Biochemist: The target is the bacterial regulatory protein MarR: MNQRYSIEKNTGFIIYRTALALRAALQRALKEQEFDITPEQYGILHLLREEEGLSQKQIGNILFKDKPNISRMLDALEKKSLIRRQAADRRRYSIFLTEEGKKLAEEILPLRLQLEAKAFNGISAGEKEMLESIANKIYGNIS

The starting nanobody, numbered sequentially along its chain, is: QVQLVESGGGLVQPGRSLRLSCAASGYISSNSLMAWYRQAPGKQRELVASITSSGFTYYADSVKGRFTISRDNGKNTVYLQMNSLKPEDTAVYYCNVRARKYWGQGTQVTVSS

Structure prediction before any mutation:
Amino acid sequence: MNQRYSIEKNTGFIIYRTALALRAALQRALKEQEFDITPEQYGILHLLREEEGLSQKQIGNILFKDKPNISRMLDALEKKSLIRRQAADRRRYSIFLTEEGKKLAEEILPLRLQLEAKAFNGISAGEKEMLESIANKIYGNIS
Amino acid sequence: QVQLVESGGGLVQPGRSLRLSCAASGYISSNSLMAWYRQAPGKQRELVASITSSGFTYYADSVKGRFTISRDNGKNTVYLQMNSLKPEDTAVYYCNVRARKYWGQGTQVTVSS
């Protein structure tokens, strides 16, 4: 029995659309609270809240962003006084949250947790772990 | 437009409890945070606790285990149960909705023997 191709049943498209929907939901929540940062900028604050002192390269690798993109995002966050750069040696900087950056990350955290709970409603912990494993394998195959 | 009215402040002895409440009028979206901030004399305003409509919370380290935030979505009201109060908790407490946009007038909490 032949089935016609539909983009809505393509696994790659489903993953892509889901990521777009998750980003859009976070952007709406941030905007409604009048937080003046993007979902990507919040991602940096969240990451640094978990592990301070990361380099620009480490942040870029974790977020799958190229060097010019990360540099622009860090510059914008520094201009808002949410992060600071500290020389680690002659050629590298370690990135830290400021007190204002820590406060903002803490203020946003409950909204992110609420969004995550809504997005994963009806999805078991086991299903979530399987999804993570599958997604990481796909990521490894193509990066 | 959101209007906020706090109540429940007062003077209490150390180790005692107070319950603050804040009623919000007007529309509050499902994504709105409700929060309590405080400001002691000569200090900057600080976040004490916040709560989403689904019940996700944040607490400042200085109040964890002693304070409990809750909300009644049907009444658009947020509460702060403050147990084991210390002199360091003395401050004006402000109700907040939409993270830095709508503020109440504040209610004084004084913890003194």

Structural biologist: All the structures and binding outcomes here are predictions, with no measurements behind them.

Biochemist: What does Y58M do in the nanobody's CDR2?

Structural biologist: Predicted binding is reduced. Tyr58 hydrogen-bonds to MarR's Glu106 and rests against both that residue and Pro110. Methionine has neither the hydroxyl nor the ring, which may explain the loss, though the mutant cannot be placed reliably on the target. The starting design remains the current lead.

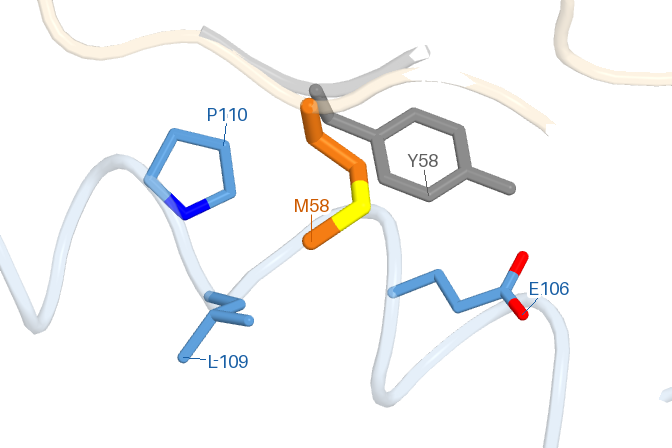
Y58M is shown near MarR's Glu106, Leu109 and Pro110, with the old side chain gray, the new one orange and target residues blue. Dashes in these pictures mark polar contacts in a single prediction; the discussion ignores those that don't recur across predictions.

Biochemist: What about L33T/F56Q/R100N, one mutation in each CDR?

Structural biologist: It is predicted to diminish binding greatly, so it is dropped. In the current lead, Leu33 makes a backbone hydrogen bond to MarR's Gln33, Phe56 covers the target's Pro110, Leu113, Gln114 and Ala117, and Arg100 forms a salt bridge with its Glu107. Losing an aromatic ring and a positive charge could both matter, but there is no dependable model of this complex, and no single mutation can be blamed.

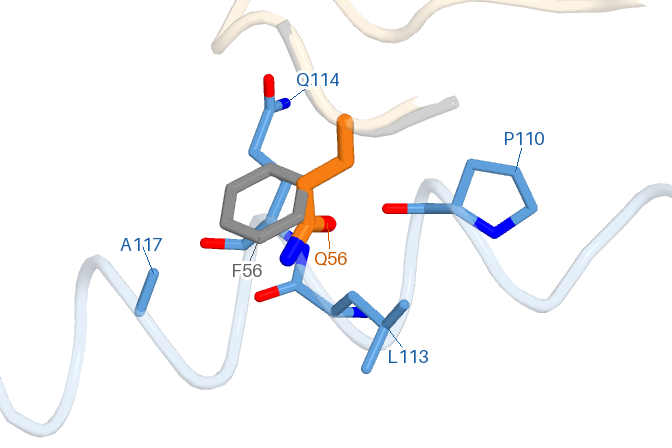
F56Q is laid onto the earlier design's pose beside MarR's Pro110, Leu113, Gln114 and Ala117.

Biochemist: How does N31R in CDR1 fare?

Structural biologist: Predicted binding is essentially unchanged, and the current lead keeps Asn31. Arginine replaces a hydrogen bond to MarR's Glu32 with a salt bridge and preserves the backbone bond to its Gln33. Meanwhile, the binder's Phe56 loses contact with the target's Pro110. Trading one polar interaction for another seems to bring no net benefit here.

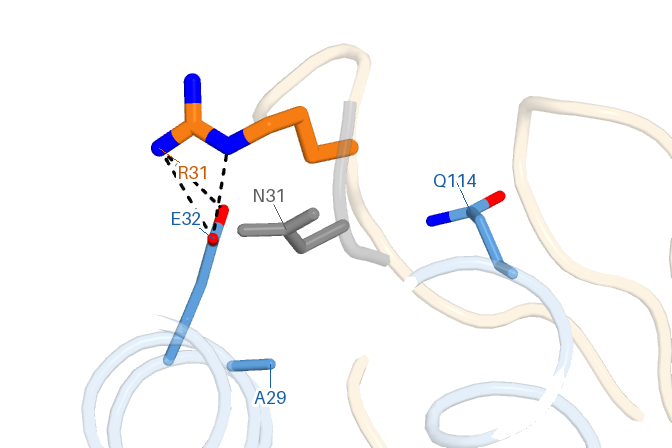
N31R appears with MarR's Ala29, Glu32 and Gln114.

Biochemist: And S32D, next door?

Structural biologist: That is predicted to boost binding, and the mutant becomes the current lead. Ser32 only grazes MarR's Gln33, whereas aspartate hydrogen-bonds to it, plausibly because the carboxylate reaches farther. The binder's Thr52, Arg98 and Arg100 also gain contact with the target's Leu111, Gln33 and Phe35, respectively, although Arg98 loses its salt bridge to MarR's Glu34.

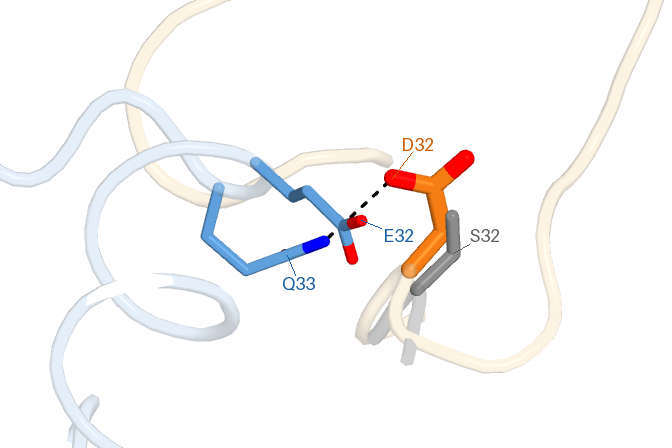
S32D is shown beside MarR's Glu32 and Gln33.

Biochemist: What happens with T52L/K101H, in CDR2 and CDR3?

Structural biologist: Predicted binding is sharply reduced, and neither mutation is kept. Thr52 hydrogen-bonds to MarR's Gln114 while nestling against its Pro110 and Leu111, and Lys101 forms a salt bridge with the target's Glu34. Leucine's side chain cannot hydrogen-bond and histidine is mostly neutral, so either could be responsible. The mutant's placement is too uncertain to reveal its contacts.

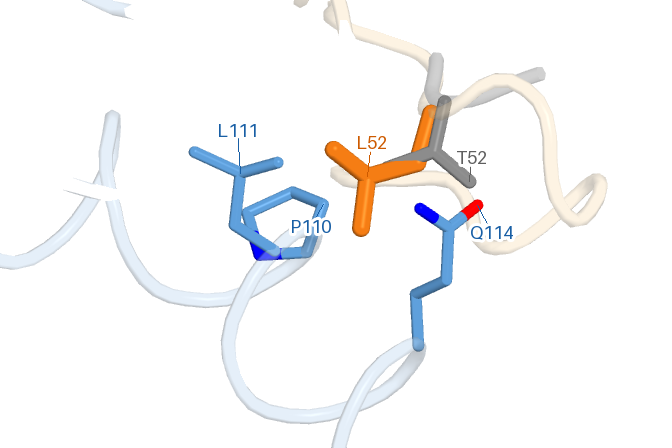
T52L is superimposed on the earlier design's pose near MarR's Pro110, Leu111 and Gln114.

Biochemist: What is the effect of F56A in CDR2?

Structural biologist: It is predicted to be harmful, so Phe56 stays. The ring spans Pro110, Leu113, Gln114 and Ala117 on a MarR helix, while alanine reaches only Gln114. The binder's Leu33 picks up the target's Pro110, but Thr52 loses its contact with MarR's Leu111. A methyl group probably covers too little of this largely nonpolar patch.

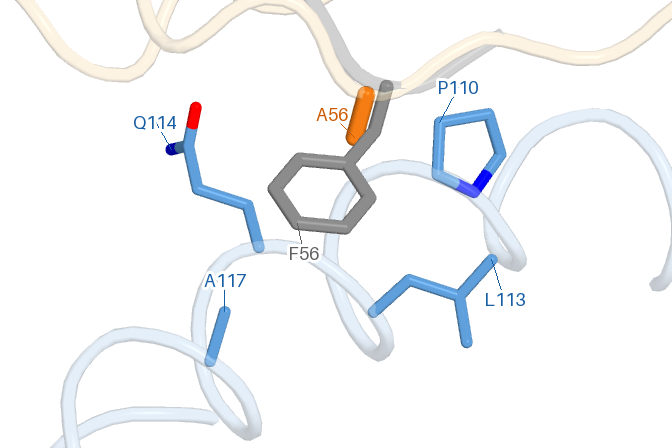
F56A is drawn with MarR's Pro110, Leu113, Gln114 and Ala117.

Biochemist: And S50N, in the same loop?

Structural biologist: Predicted binding is improved, and S50N joins S32D in the current lead. Serine scarcely reaches MarR's Pro110, whereas asparagine hydrogen-bonds to the backbone of its Glu107. The longer amide apparently spans a gap that serine cannot. Elsewhere, the binder's Arg100 gains contact with the target's Glu34, while Leu33 and Thr52 lose theirs with MarR's Leu111.

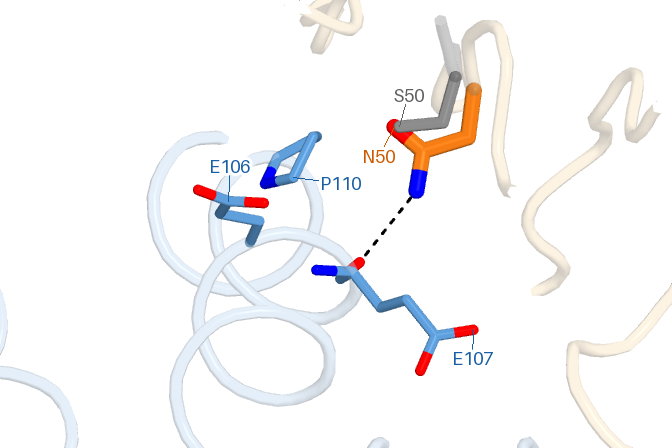
S50N appears beside MarR's Glu106, Glu107 and Pro110.

Biochemist: How does T52L/R100H compare?

Structural biologist: The pair is predicted to be very harmful and is discarded. Leu52 still touches MarR's Gln114, but lacks threonine's hydrogen bond to it and the contact with Pro110. His100 lies against the target's Glu107 without arginine's salt bridge or its contacts with Glu34 and Phe35. The binder's Ser30 and Ser53 also lose backbone bonds to Gln114. Lost polar pairing is a likely cause, though the two mutations' shares cannot be separated.

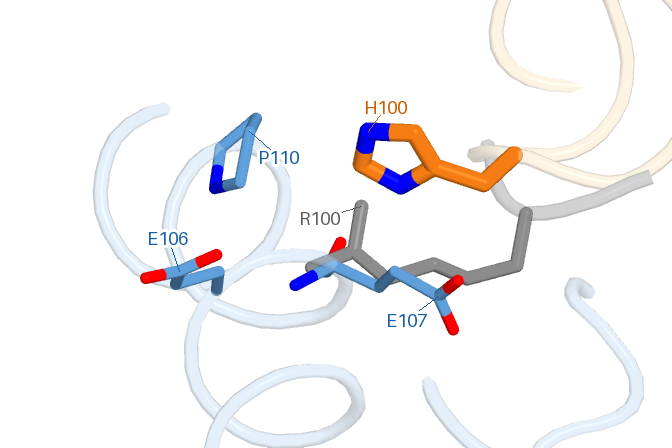
R100H is shown near MarR's Glu106, Glu107 and Pro110, with the old binder laid onto the new pose.

Biochemist: What does S29N/L33M do in CDR1?

Structural biologist: It is predicted to be helpful, and both mutations enter the current lead. Met33 keeps leucine's backbone bond to MarR's Gln33 and its contact with Phe35, and adds packing against the target's Gln33, Pro110 and Leu111. Ser29 only brushes MarR's Glu32, and Asn29 has no consistent partner. The binder's Arg98 regains its salt bridge to the target's Glu34 and Asn50 now meets Pro110, while Asn31 loses its hydrogen bond to Glu32. Flexible methionine may fit the nonpolar surface better, but it is not tested alone.

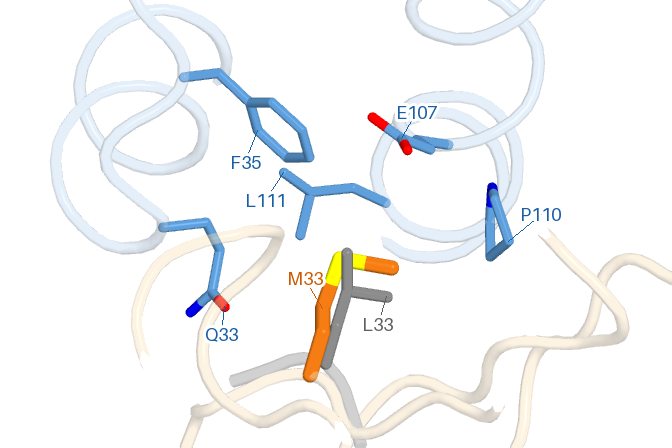
L33M is drawn among MarR's Gln33, Phe35, Glu107, Pro110 and Leu111.

Biochemist: What about S53D/S54Q/R98K, across CDR2 and CDR3?

Structural biologist: Together they are predicted to boost binding, and all are carried forward. Asp53 hydrogen-bonds to MarR's Gln114, which Ser53 hardly contacts. Gln54 retains the backbone bond and packing with that same residue but gives up serine's additional hydrogen bond. Lys98, like arginine, lies against the target's Gln33 and forms a salt bridge with its Glu34. The new bond from Asp53 is a plausible contributor, but the credit belongs to the set.

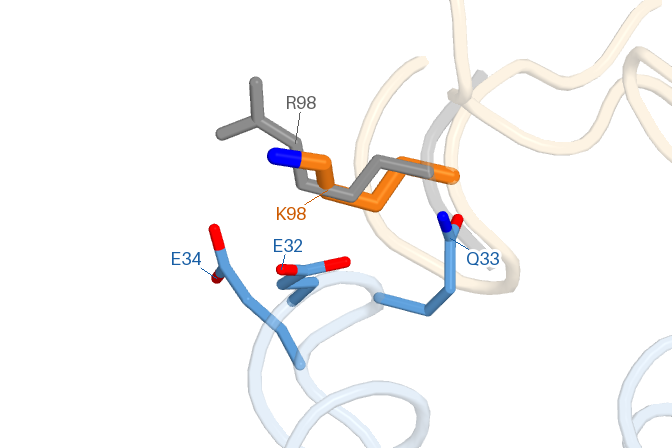
R98K appears with MarR's Glu32, Gln33 and Glu34.

Biochemist: How does F56I turn out?

Structural biologist: Predicted binding is reduced, so the current lead stands. Isoleucine still meets MarR's Pro110, Leu113 and Gln114, but misses Ala117. Taken with the alanine mutant, this suggests that being hydrophobic is not enough, and that the ring's length and flat face matter.

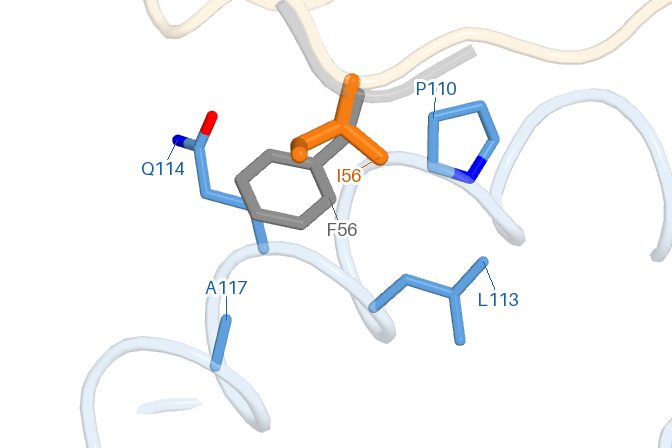
F56I is shown against MarR's Pro110, Leu113, Gln114 and Ala117.

Biochemist: And M33L/N50S/F56Y?

Structural biologist: That combination is predicted to diminish binding and is not kept. Leu33 holds the backbone bond to MarR's Gln33 but loses methionine's packing, and Ser50 loses the bond to the target's Glu107 backbone. Tyr56 contacts MarR's Leu113, Gln114 and Ala117, but no longer Pro110. Because the other mutations undo earlier changes, tyrosine's own effect remains unclear.

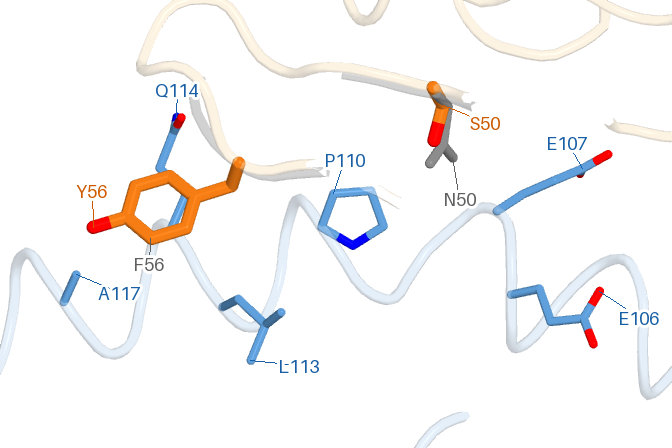
F56Y and N50S are drawn with MarR's Glu106, Glu107, Pro110, Leu113, Gln114 and Ala117.

Biochemist: What comes of R100D in CDR3?

Structural biologist: Predicted binding is greatly reduced, and Arg100 is retained. In the current lead, it forms salt bridges with MarR's Glu100 and Glu107 and leans on its Leu104. Aspartate would put a short, negative side chain beside those acids. Repulsion and lost salt bridges are the likely reasons, although no trustworthy bound arrangement emerges for the mutant.

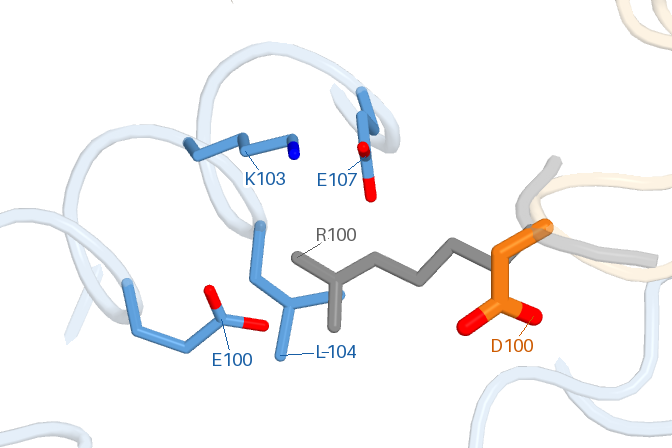
R100D is overlaid on the earlier design's pose near MarR's Glu100, Lys103, Leu104 and Glu107.

Biochemist: What does T52V do?

Structural biologist: It is predicted to diminish binding severely, so Thr52 stays. Valine is about the same size, with a methyl in place of the hydroxyl. It keeps contact with MarR's Pro110 and Gln114 and adds Leu111, but the hydrogen bond to Gln114 disappears, and the binder's Gln54 loses its hold on that residue too. New hydrogen bonds from the binder's Asn31 and Asp32 to the target's Gln114 and Gln33, respectively, evidently do not compensate. The hydroxyl seems important, which also fits both mutants containing T52L.

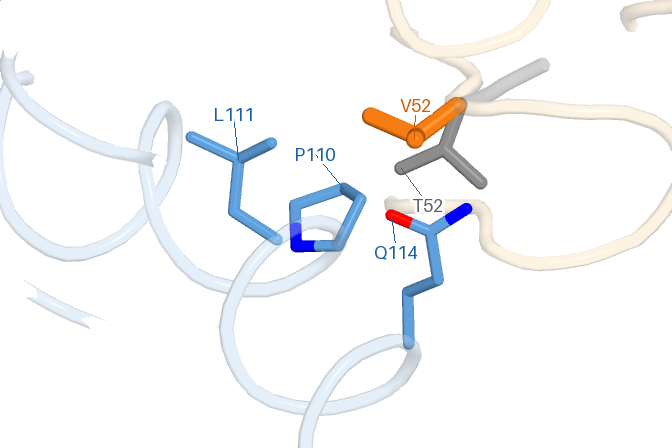
T52V appears beside MarR's Pro110, Leu111 and Gln114.

Biochemist: How about D32E/N50D/D53N?

Structural biologist: These are predicted to be very harmful together, and none is adopted. In the current lead, Asp32 now only skims MarR's Gln33, Asn50 bonds to the target's Glu107 backbone, and Asp53 bonds to its Gln114. Asp50 would lack the amide's hydrogen-bond donor and bring negative charge to an acidic surface. That is only a hypothesis, since the mutations come together and the mutant's position on MarR is unresolved.

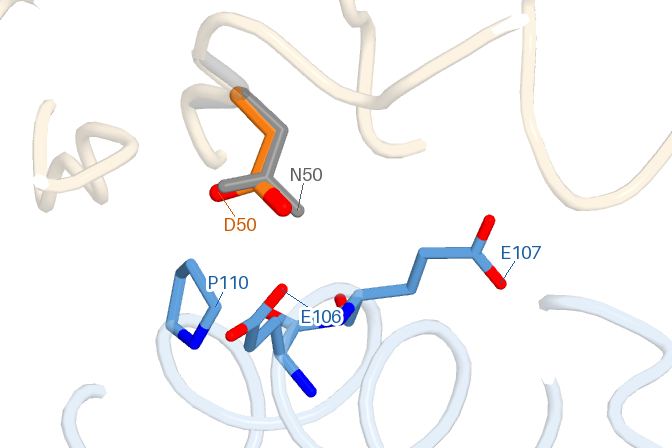
N50D is laid onto the earlier design's pose beside MarR's Glu106, Glu107 and Pro110.

Biochemist: And D32Y/A99G, in CDR1 and CDR3?

Structural biologist: Predicted binding is strongly reduced, and the pair is set aside. Ala99 sits against MarR's Phe35, whereas glycine loses that contact and merely grazes its Gln33. Tyr32 makes only glancing contact with the target's Glu32 and Gln33. Glycine might also loosen the loop, but these modest contact changes do not fully explain so large a loss.

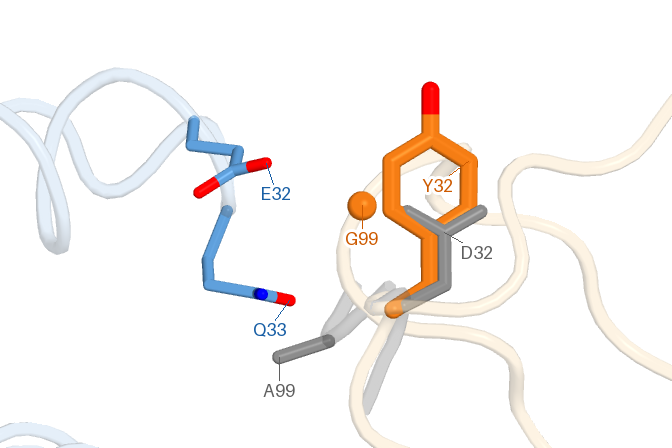
A99G and D32Y are shown near MarR's Glu32 and Gln33, with the old binder laid onto the new pose.

Biochemist: Which design is best overall?

Structural biologist: The current lead, S29N/S32D/L33M/S50N/S53D/S54Q/R98K, has a confidently modelled interface and greatly improved predicted binding over the start. Its sequence is: QVQLVESGGGLVQPGRSLRLSCAASGYINSNDMMAWYRQAPGKQRELVANITDQGFTYYADSVKGRFTISRDNGKNTVYLQMNSLKPEDTAVYYCNVKARKYWGQGTQVTVSS

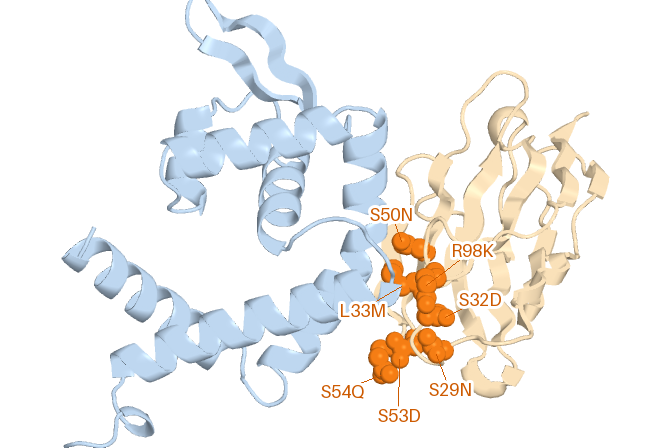
The whole final complex shows MarR in pale blue and the nanobody in pale orange, with side chains that differ from the start as orange spheres.

Biochemist: So what does MarR want from a binder?

Structural biologist: The predictions favor positive side chains facing its acids, most clearly the binder's Arg100 against the target's Glu100 and Glu107, along with Lys98 and Lys101 against its Glu34. They favor broad nonpolar coverage around MarR's Pro110, supplied by the binder's Phe56, Tyr58 and probably Met33, with Ala99 against the target's Phe35. They also favor well-placed hydrogen bonds, from the binder's Thr52 and perhaps Asp53 to MarR's Gln114, from Asn50 to its Glu107 backbone, and from Tyr58 to its Glu106. Aspartate is preferred to serine at binder position 32, while position 31 accepts asparagine or arginine.

The changes they count against most clearly in the binder are an acid at 100, loss of the hydroxyl at 52, and smaller, nonaromatic side chains at 56 or 58.